Student: The surface this nanobody covers on its target, an oxidoreductase, is made of two helical stretches and the loops that follow them.

The target sequence is: MAWWRRRKGGRTSGGSAAPSKDDARRARKHFTEFASSRRGVEAFVEPATHVTATTVILIAHDGEWTRRAVASREDGFRIATELQLPTYDVNQTGYPQRMRDWNARQRGR

The starting nanobody is: QVQLVESGGALVQPGGSLRLSCAASGFTVSTSLMRWYRQAPGKEREWVAGISNLYGDTGYEDSVEGRFTISRDDARNTVYLQMNSLKPEDTAVYYCTKRELIPASNKYIEYWGQGTQVTVSS

Folding the sequences together gives this model.
């Protein structure tokens, strides 16, 4: 392919930037609802890349999960600590099997 | 030692209001995720509302959102549940809970109060 071809869907155009203050507040409220309403919630911090923001995934006992961008790795751990969740770095632990099982159930339904 | 004491449950008519209180001791409510649960006869406990220690963000179960408000008074170390527009299906024992993360094991435990009975009858 010739180098002049415009690249499609660059991650910077896909909203990979750090969240705004309003987005951060909405993420915290969302995480509070998720963690408060569900059993066995654990937090997984996904590190940023040069094109994607740091994200946090909360995963409940049954594998149901939710993901939001956060301002930084430190902010991700702070949010999880404030919600008193067991917290992991996803690069060290991977995702738990219950999340994969949940995703498989959603596809086969 | 952690203690949670709920109060304010009563018999009320549909459309009425109540405020439940959860007096805490042995910890500071502003440092914990505090929650209300309820259990109707013959049913499993269900989550009602929660308030975080981070900025005091709140969350609600869908059927109570807009009718119930969770809040806390840090000076009194007390969490409240203001319940408005009460319906017969809100009849339950209401429990206050606290989560504690055990850092060494990276696990958490739940503390529960004894509950307070709310009855909404036509």
């Amino acid at each position: 392919m010739a180098w002049w071809r415009r690249r499609k869907g660059g991650r910077t155009s896909g909203g990979s930037a750090a969240p705004s203050k309003d987005d951060a507040r909405r993420a915290r409220k969302h995480f509070t609802e998720f963690a408060s309403s569900r059993r066995g919630v654990e937090a997984f911090v996904e590190p940023a890349t040069h094109v994607t923001a740091t994200t946090v995934i909360l995963i409940a006992h049954d594998g149901e999960w939710t993901r939001r961008a956060v301002a930084s790795r430190e902010d991700g751990f702070r949010i999880a600590t404030e919600l008193q969740l067991p917290t992991y770095d996803v690069n060290q632990t991977g995702y738990p099997q219950r999340m994969r099982d949940w995703n498989a159930r959603q596809r086969g339904r | 030692q952690v203690q949670l004491v709920e109060s304010g449950g009563a018999l009320v008519q549909p459309g009425g209001s109540l405020r439940l209180s959860c007096a805490a001791s042995g910890f500071t409510v502003s440092t914990s995720l505090m929650r209300w649960y309820r259990q109707a006869p013959g049913k499993e406990r269900e989550w009602v509302a929660g308030i975080s220690n981070l900025y005091g963000d709140t969350g609600y179960e869908d059927s109570v959102e807009g009718r119930f408000t969770i809040s806390r008074d840090d000076a009194r170390n007390t969490v409240y549940l203001q319940m408005n527009s009460l319906k017969p299906e809100d009849t339950a024992v209401y429990y206050c809970t606290k989560r504690e993360l055990i850092p060494a094991s990276n696990k958490y435990i739940e503390y529960w109060g004894q509950g307070t009975q709310v009855t909404v009858s036509s």

How should I read the comparisons?

Tutor: Every structure and outcome here is a computed prediction, and none comes from an experiment. Each design puts one binder mutation into the parent sequence, meaning the best design so far. Residues are numbered sequentially along each chain, without an antibody scheme.

Student: A quick check on leucine 101 to isoleucine, in CDR3: gain, loss, or wash?

Tutor: A predicted loss. The binder's Leu101 rests against Gln84, Leu85 and Pro86 in a target loop, while the variant cannot be placed with confidence. Isoleucine is just as large and greasy but branches closer to the backbone, so shape probably matters here.

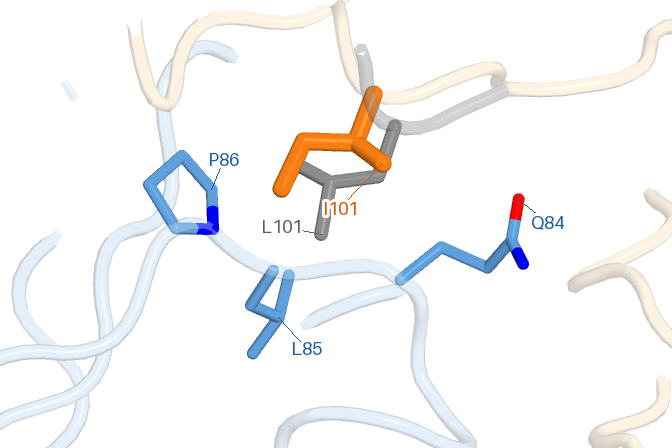
Leucine 101 to isoleucine, with the old side chain gray, the new one orange, and the target's Gln84, Leu85 and Pro86 blue. These views use one predicted model apiece and draw its polar contacts as dashes; the description keeps to bonds found in a majority of the models.

Student: Does glycine 59 to arginine, in CDR2, bind less well than the parent sequence?

Tutor: Yes, it is predicted to bind far less well. Gly59 only grazes the target's Glu33, and no reliable complex emerges with arginine. A salt bridge might seem possible, but there may be too little room beside the helix.

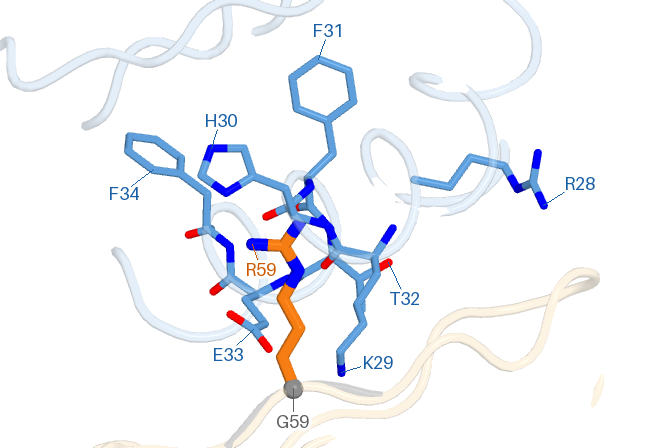
Glycine 59 to arginine, laid onto the parent's pose beside target residues Arg28 through Phe34.

Student: Is it true that tyrosine 108 to phenylalanine, in CDR3, would leave binding unaffected?

Tutor: No, predicted binding drops sharply. Tyr108 lies against the target's Pro86 and hydrogen bonds to the backbone of its Gly40 and Val41. Phenylalanine keeps the ring yet yields no dependable pose, which suggests that the hydroxyl is an anchor.

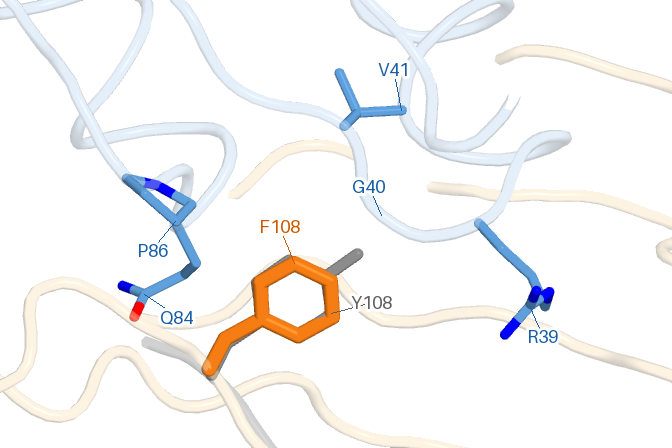
Tyrosine 108 to phenylalanine, near the target's Gly40, Val41 and Pro86.

Student: How does arginine 99 to isoleucine, also in CDR3, alter the interaction?

Tutor: The modelled interaction is diminished. Arg99 hydrogen bonds to the backbone of the target's Ala35 and leans on its Gln84, spanning both halves of the site. The variant's placement is uncertain, but isoleucine has neither that reach nor a side-chain donor.

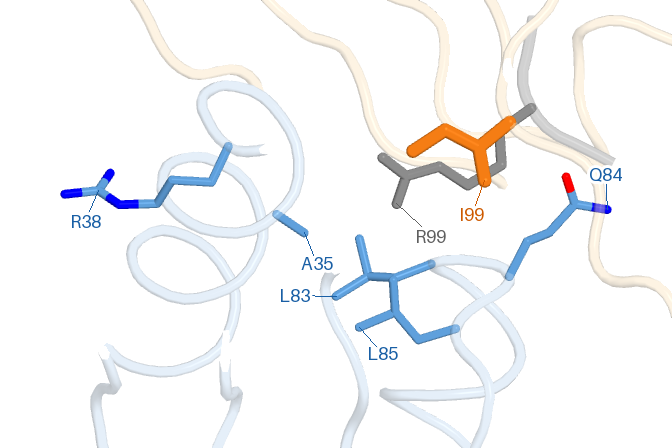
Arginine 99 to isoleucine, near the target's Ala35, Leu83 and Gln84.

Student: Glycine 50 to glutamine, in CDR2: gain, loss, or wash?

Tutor: A large predicted loss. Gly50 just brushes the target's Ser36, whose backbone hydrogen bonds with the binder's Arg35 and Trp47. Glutamine gives no trustworthy arrangement, perhaps because it crowds this close approach.

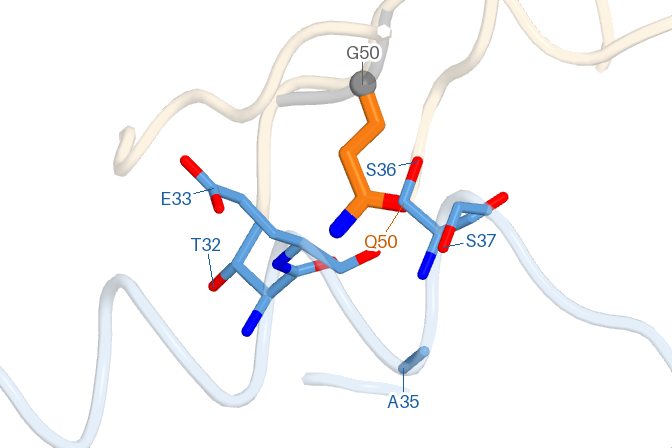
Glycine 50 to glutamine, laid onto the parent's pose near the target's Thr32, Ser36 and Ser37.

Student: Does serine 52 to asparagine, in the same loop, weaken binding?

Tutor: Yes, computed binding is weaker. Ser52 sits against the target's Thr32, and with asparagine the binding mode is unresolved. The larger amide may fit poorly against the helix. The starting design remains the parent sequence.

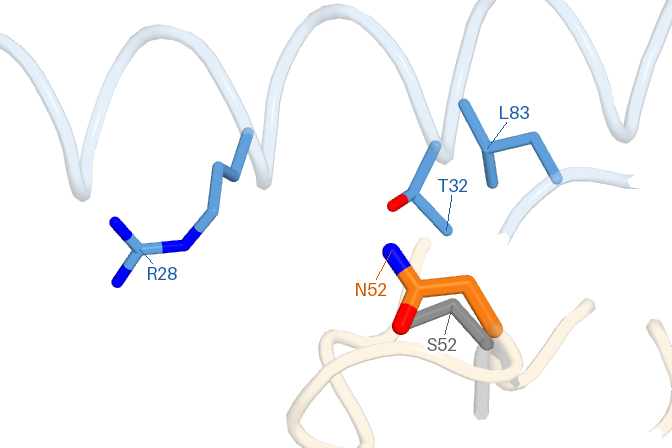
Serine 52 to asparagine, laid onto the parent's pose near the target's Arg28, Thr32 and Leu83.

Student: Would leucine 33 to phenylalanine, in CDR1, leave binding unaffected?

Tutor: No, binding is predicted to rise. Leu33 scarcely reaches the target's Ala35, Ser36, Leu83 and Gln84, whereas phenylalanine settles against them, apparently filling spare room with its broad ring. Hydrogen bonds also appear from the binder's Asn53 and Leu54 backbones to target Glu82, and from binder Arg99 to the target's Leu83 backbone. This design becomes the parent sequence.

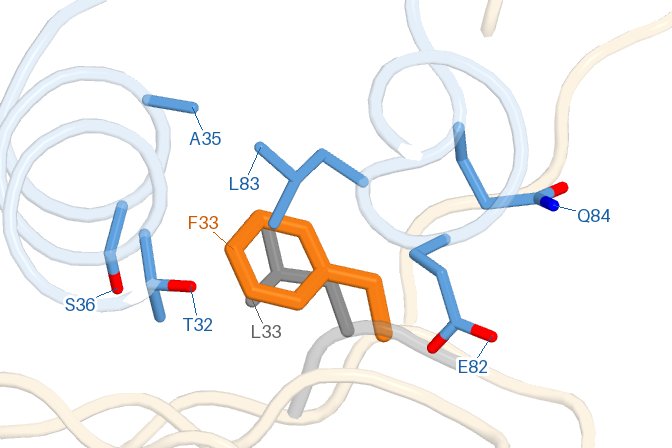
Leucine 33 to phenylalanine, among the target's Ala35, Ser36, Leu83 and Gln84.

Student: Tell me how threonine 58 to leucine, in CDR2, alters the interaction.

Tutor: It leaves the predicted interaction about the same. Thr58 bonds through its backbone to the target's Lys29, while leucine only skims that helix. The binder's Tyr37 also replaces its Trp47 in hydrogen bonding to target Ser36. The side chain at 58 seems to contribute little, and threonine stays.

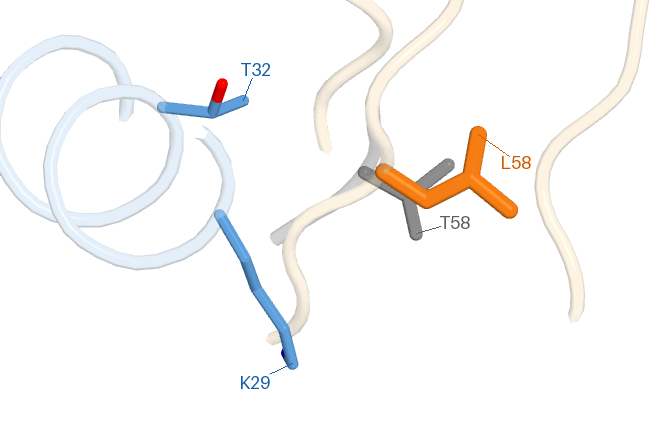
Threonine 58 to leucine, beside the target's Lys29 and Thr32.

Student: A quick check on asparagine 106 to proline, in CDR3: gain, loss, or wash?

Tutor: A computed loss. Asn106 touches the target's Pro86 and hydrogen bonds to its Tyr88, while proline makes only glancing contacts there and with target Glu42. Losing the polar link is a plausible cause, although hydrogen bonds elsewhere shift too.

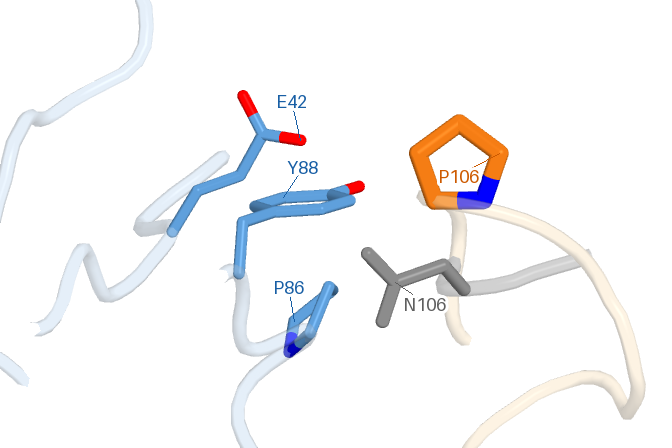
Asparagine 106 to proline near the target's Glu42, Pro86 and Tyr88, with the old binder laid onto the new pose.

Student: Does phenylalanine 33 to glutamine bind less well than the parent sequence?

Tutor: Yes, far less well in the prediction. The ring lies between the target's Ala35 and Ser36 on one side and Leu83 and Gln84 on the other. Glutamine produces no convincing complex, presumably because a flexible polar chain cannot replace that packing.

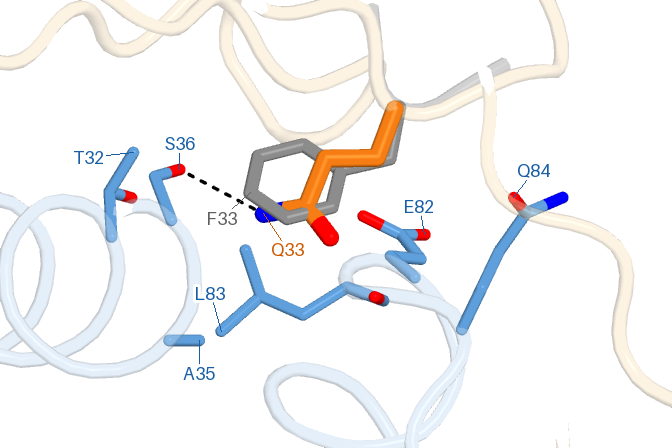
Phenylalanine 33 to glutamine, among the target's Ala35, Ser36, Leu83 and Gln84.

Student: Is it true that asparagine 53 to alanine, in CDR2, would make no difference?

Tutor: No, predicted binding rises. Asn53 hydrogen bonds to the target's Thr81 backbone and to Glu82. Alanine keeps the packing and backbone-to-backbone bond with Glu82, but other hydrogen bonds disappear, and the binder's Asp57 comes near that like charge. The contacts do not explain the gain. Ala53 joins Phe33 in the parent sequence.

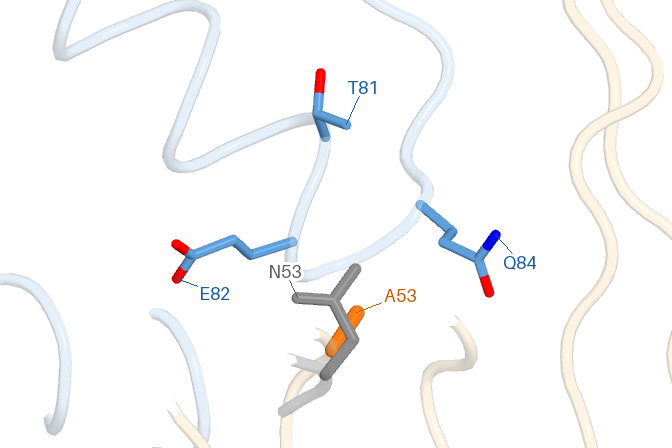
Asparagine 53 to alanine, beside the target's Thr81, Glu82 and Gln84.

Student: How does phenylalanine 33 to tyrosine alter the interaction?

Tutor: The modelled interaction is greatly diminished. Phe33 fits against the target's Ala35, Ser36, Leu83 and Gln84, but the tyrosine variant has no reliable placement. The only addition is a hydroxyl, which may lack either room or a bonding partner.

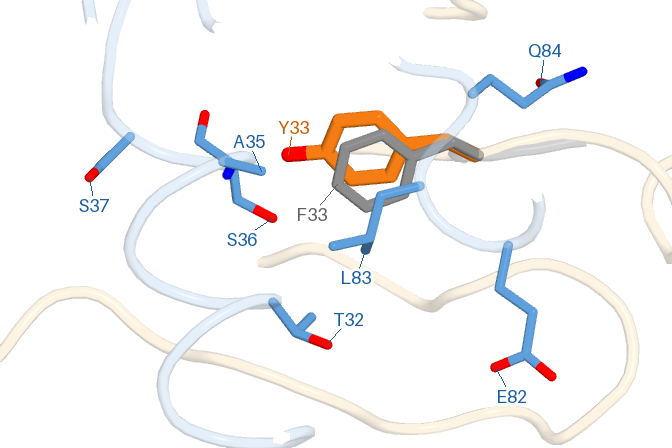
Phenylalanine 33 to tyrosine, laid onto the parent's pose among the target's Ala35, Ser36, Leu83 and Gln84.

Student: Glycine 59 to asparagine: gain, loss, or wash?

Tutor: A large predicted loss. Gly59 now lightly touches the target's Lys29, Thr32 and Glu33, and asparagine leaves the pose in doubt. Since a modest neutral residue suffers as arginine does, space or glycine's backbone freedom seems more relevant than charge.

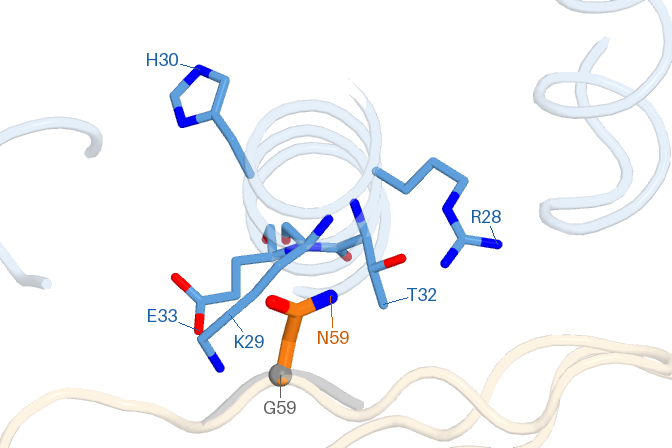
Glycine 59 to asparagine, laid onto the parent's pose near the target's Lys29, Thr32 and Glu33.

Student: Does leucine 101 to aspartate bind less well than the parent sequence?

Tutor: Yes, it is expected to bind far less well. Leu101 covers the target's Leu85 and Pro86, and no credible pose is found with aspartate. Stripping water from a carboxylate to press it against nonpolar residues is probably costly.

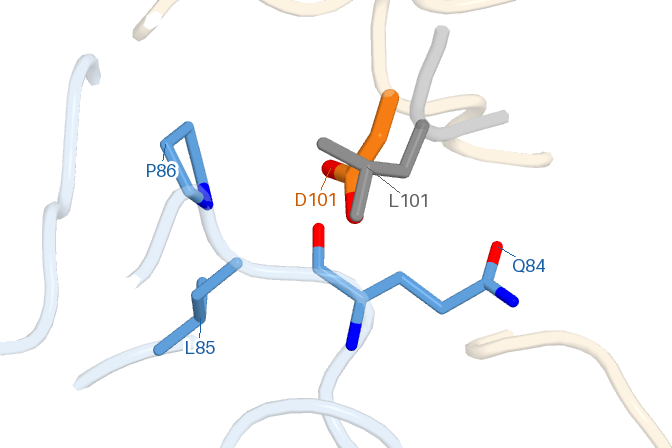
Leucine 101 to aspartate, beside the target's Gln84, Leu85 and Pro86.

Student: Would leucine 101 to phenylalanine leave binding unaffected?

Tutor: No, computed binding falls steeply. The ring keeps leucine's contacts with the target's Leu85 and Pro86 and adds Gln84, so contacts alone do not account for it. Together with isoleucine and aspartate, it suggests a need for leucine's shape as well as its hydrophobicity.

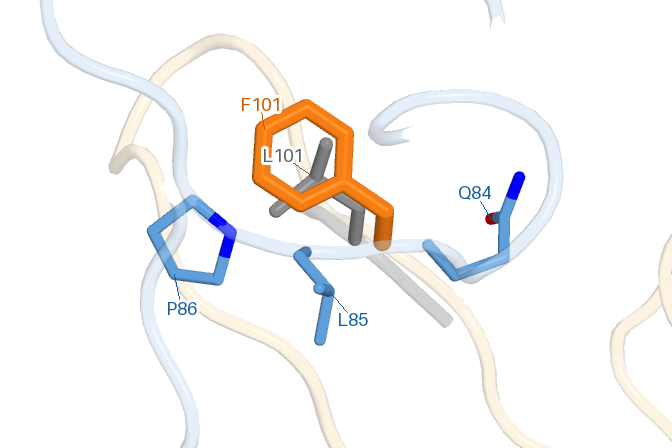
Leucine 101 to phenylalanine, beside the target's Gln84, Leu85 and Pro86.

Student: Tell me how tyrosine 55 to serine, in CDR2, alters the interaction.

Tutor: The predicted interaction is enhanced. Tyr55 rests against the target's Glu82, whereas serine hydrogen bonds to it. A short hydroxyl donor plausibly suits a carboxylate better than a bulky ring does. Ser55 is carried into the parent sequence.

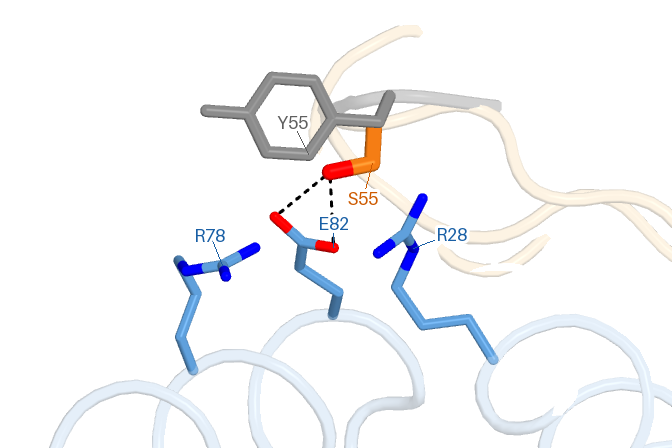
Tyrosine 55 to serine, near the target's Arg28, Arg78 and Glu82.

Student: A quick check on serine 52 to threonine: gain, loss, or wash?

Tutor: A predicted loss. Ser52 now lies against the target's Glu82, and threonine reaches its Thr32 and Leu83 as well. Touching more need not mean fitting better: as with asparagine, the extra bulk may crowd the site.

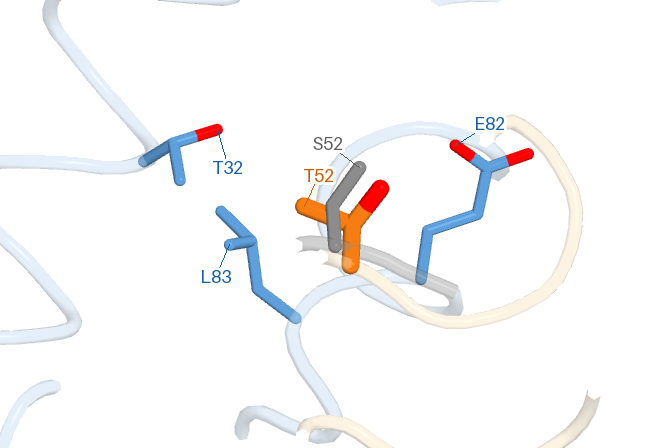
Serine 52 to threonine, among the target's Thr32, Glu82 and Leu83.

Student: In the current parent sequence, does asparagine 106 to proline weaken binding?

Tutor: No, it is predicted to bind about as well. Contact with the target's Pro86 gives way to contact with its Glu42. In this parent, Asn106 has no hydrogen bond to target Tyr88 to lose, which may be why the same mutation is now tolerated. Asparagine stays.

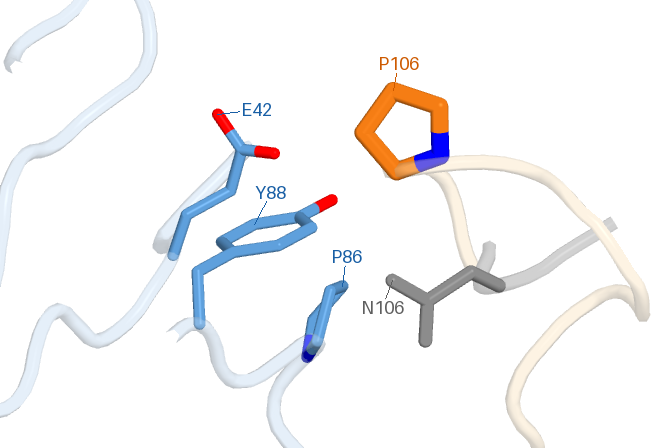
Asparagine 106 to proline, with the old binder laid onto the new pose beside the target's Glu42, Pro86 and Tyr88.

Student: Is it true that glycine 59 to tryptophan would leave binding unaffected?

Tutor: No, modelled binding drops a long way. Where glycine skims the helix, tryptophan presses on the target's Arg25, Arg28, Lys29 and Thr32. Meanwhile the binder's Phe33 leaves target Ala35 and Ser36, binder Arg35 loses its bond to Ser36, and binder Asp62 nears the like charge of target Glu33. The large ring appears to wedge the central contacts apart.

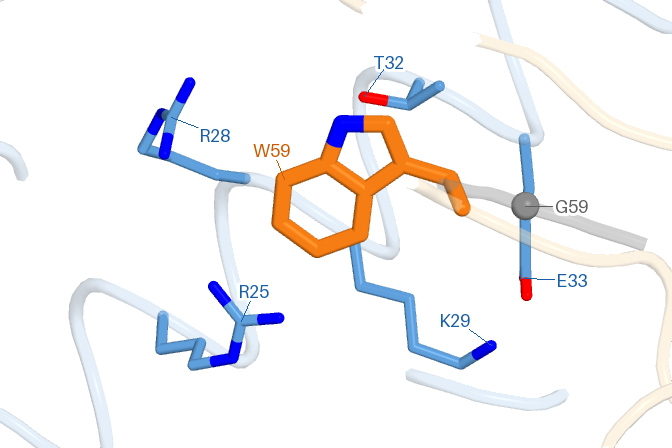
Glycine 59 to tryptophan, near the target's Arg25, Arg28, Lys29, Thr32 and Glu33.

Student: Which design comes out best overall?

Tutor: The one combining leucine 33 to phenylalanine, asparagine 53 to alanine and tyrosine 55 to serine. It is predicted to bind far better than the start, with a confidently modelled interface.

Its sequence is: QVQLVESGGALVQPGGSLRLSCAASGFTVSTSFMRWYRQAPGKEREWVAGISALSGDTGYEDSVEGRFTISRDDARNTVYLQMNSLKPEDTAVYYCTKRELIPASNKYIEYWGQGTQVTVSS

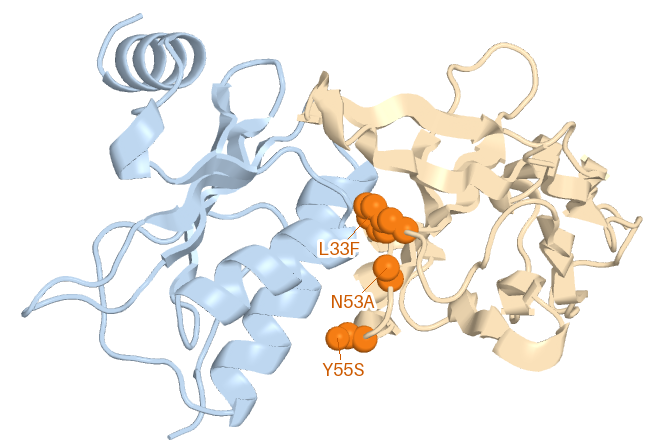
The whole final complex, with the target pale blue, the binder pale orange, and side chains that differ from the start as orange spheres.

Student: What does this target want from a binder?

Tutor: The predictions favor well-fitted nonpolar side chains surrounded by hydrogen bonds to the target's backbone. On the binder, that means phenylalanine at 33 between the two halves of the site, and leucine at 101 against target Leu85 and Pro86. Arginine at 99 reaches the target backbone at Ala35 and Leu83, and tyrosine at 108 reaches it at Gly40. The binder's Arg35 and Tyr37 bond to target Ser36, and its Asp57, Asp62 and Glu65 form salt bridges, though no mutation tests these.

In CDR2, the predictions favor small residues: glycine at 50 and 59 next to the target helix, and Ser52, Ala53 and Ser55 around the target's Glu82. They disfavor added bulk at binder positions 50, 52 and 59, polar groups at 33, charge or a different shape at 101, and removal of the hydrogen bond donors at 99 and 108.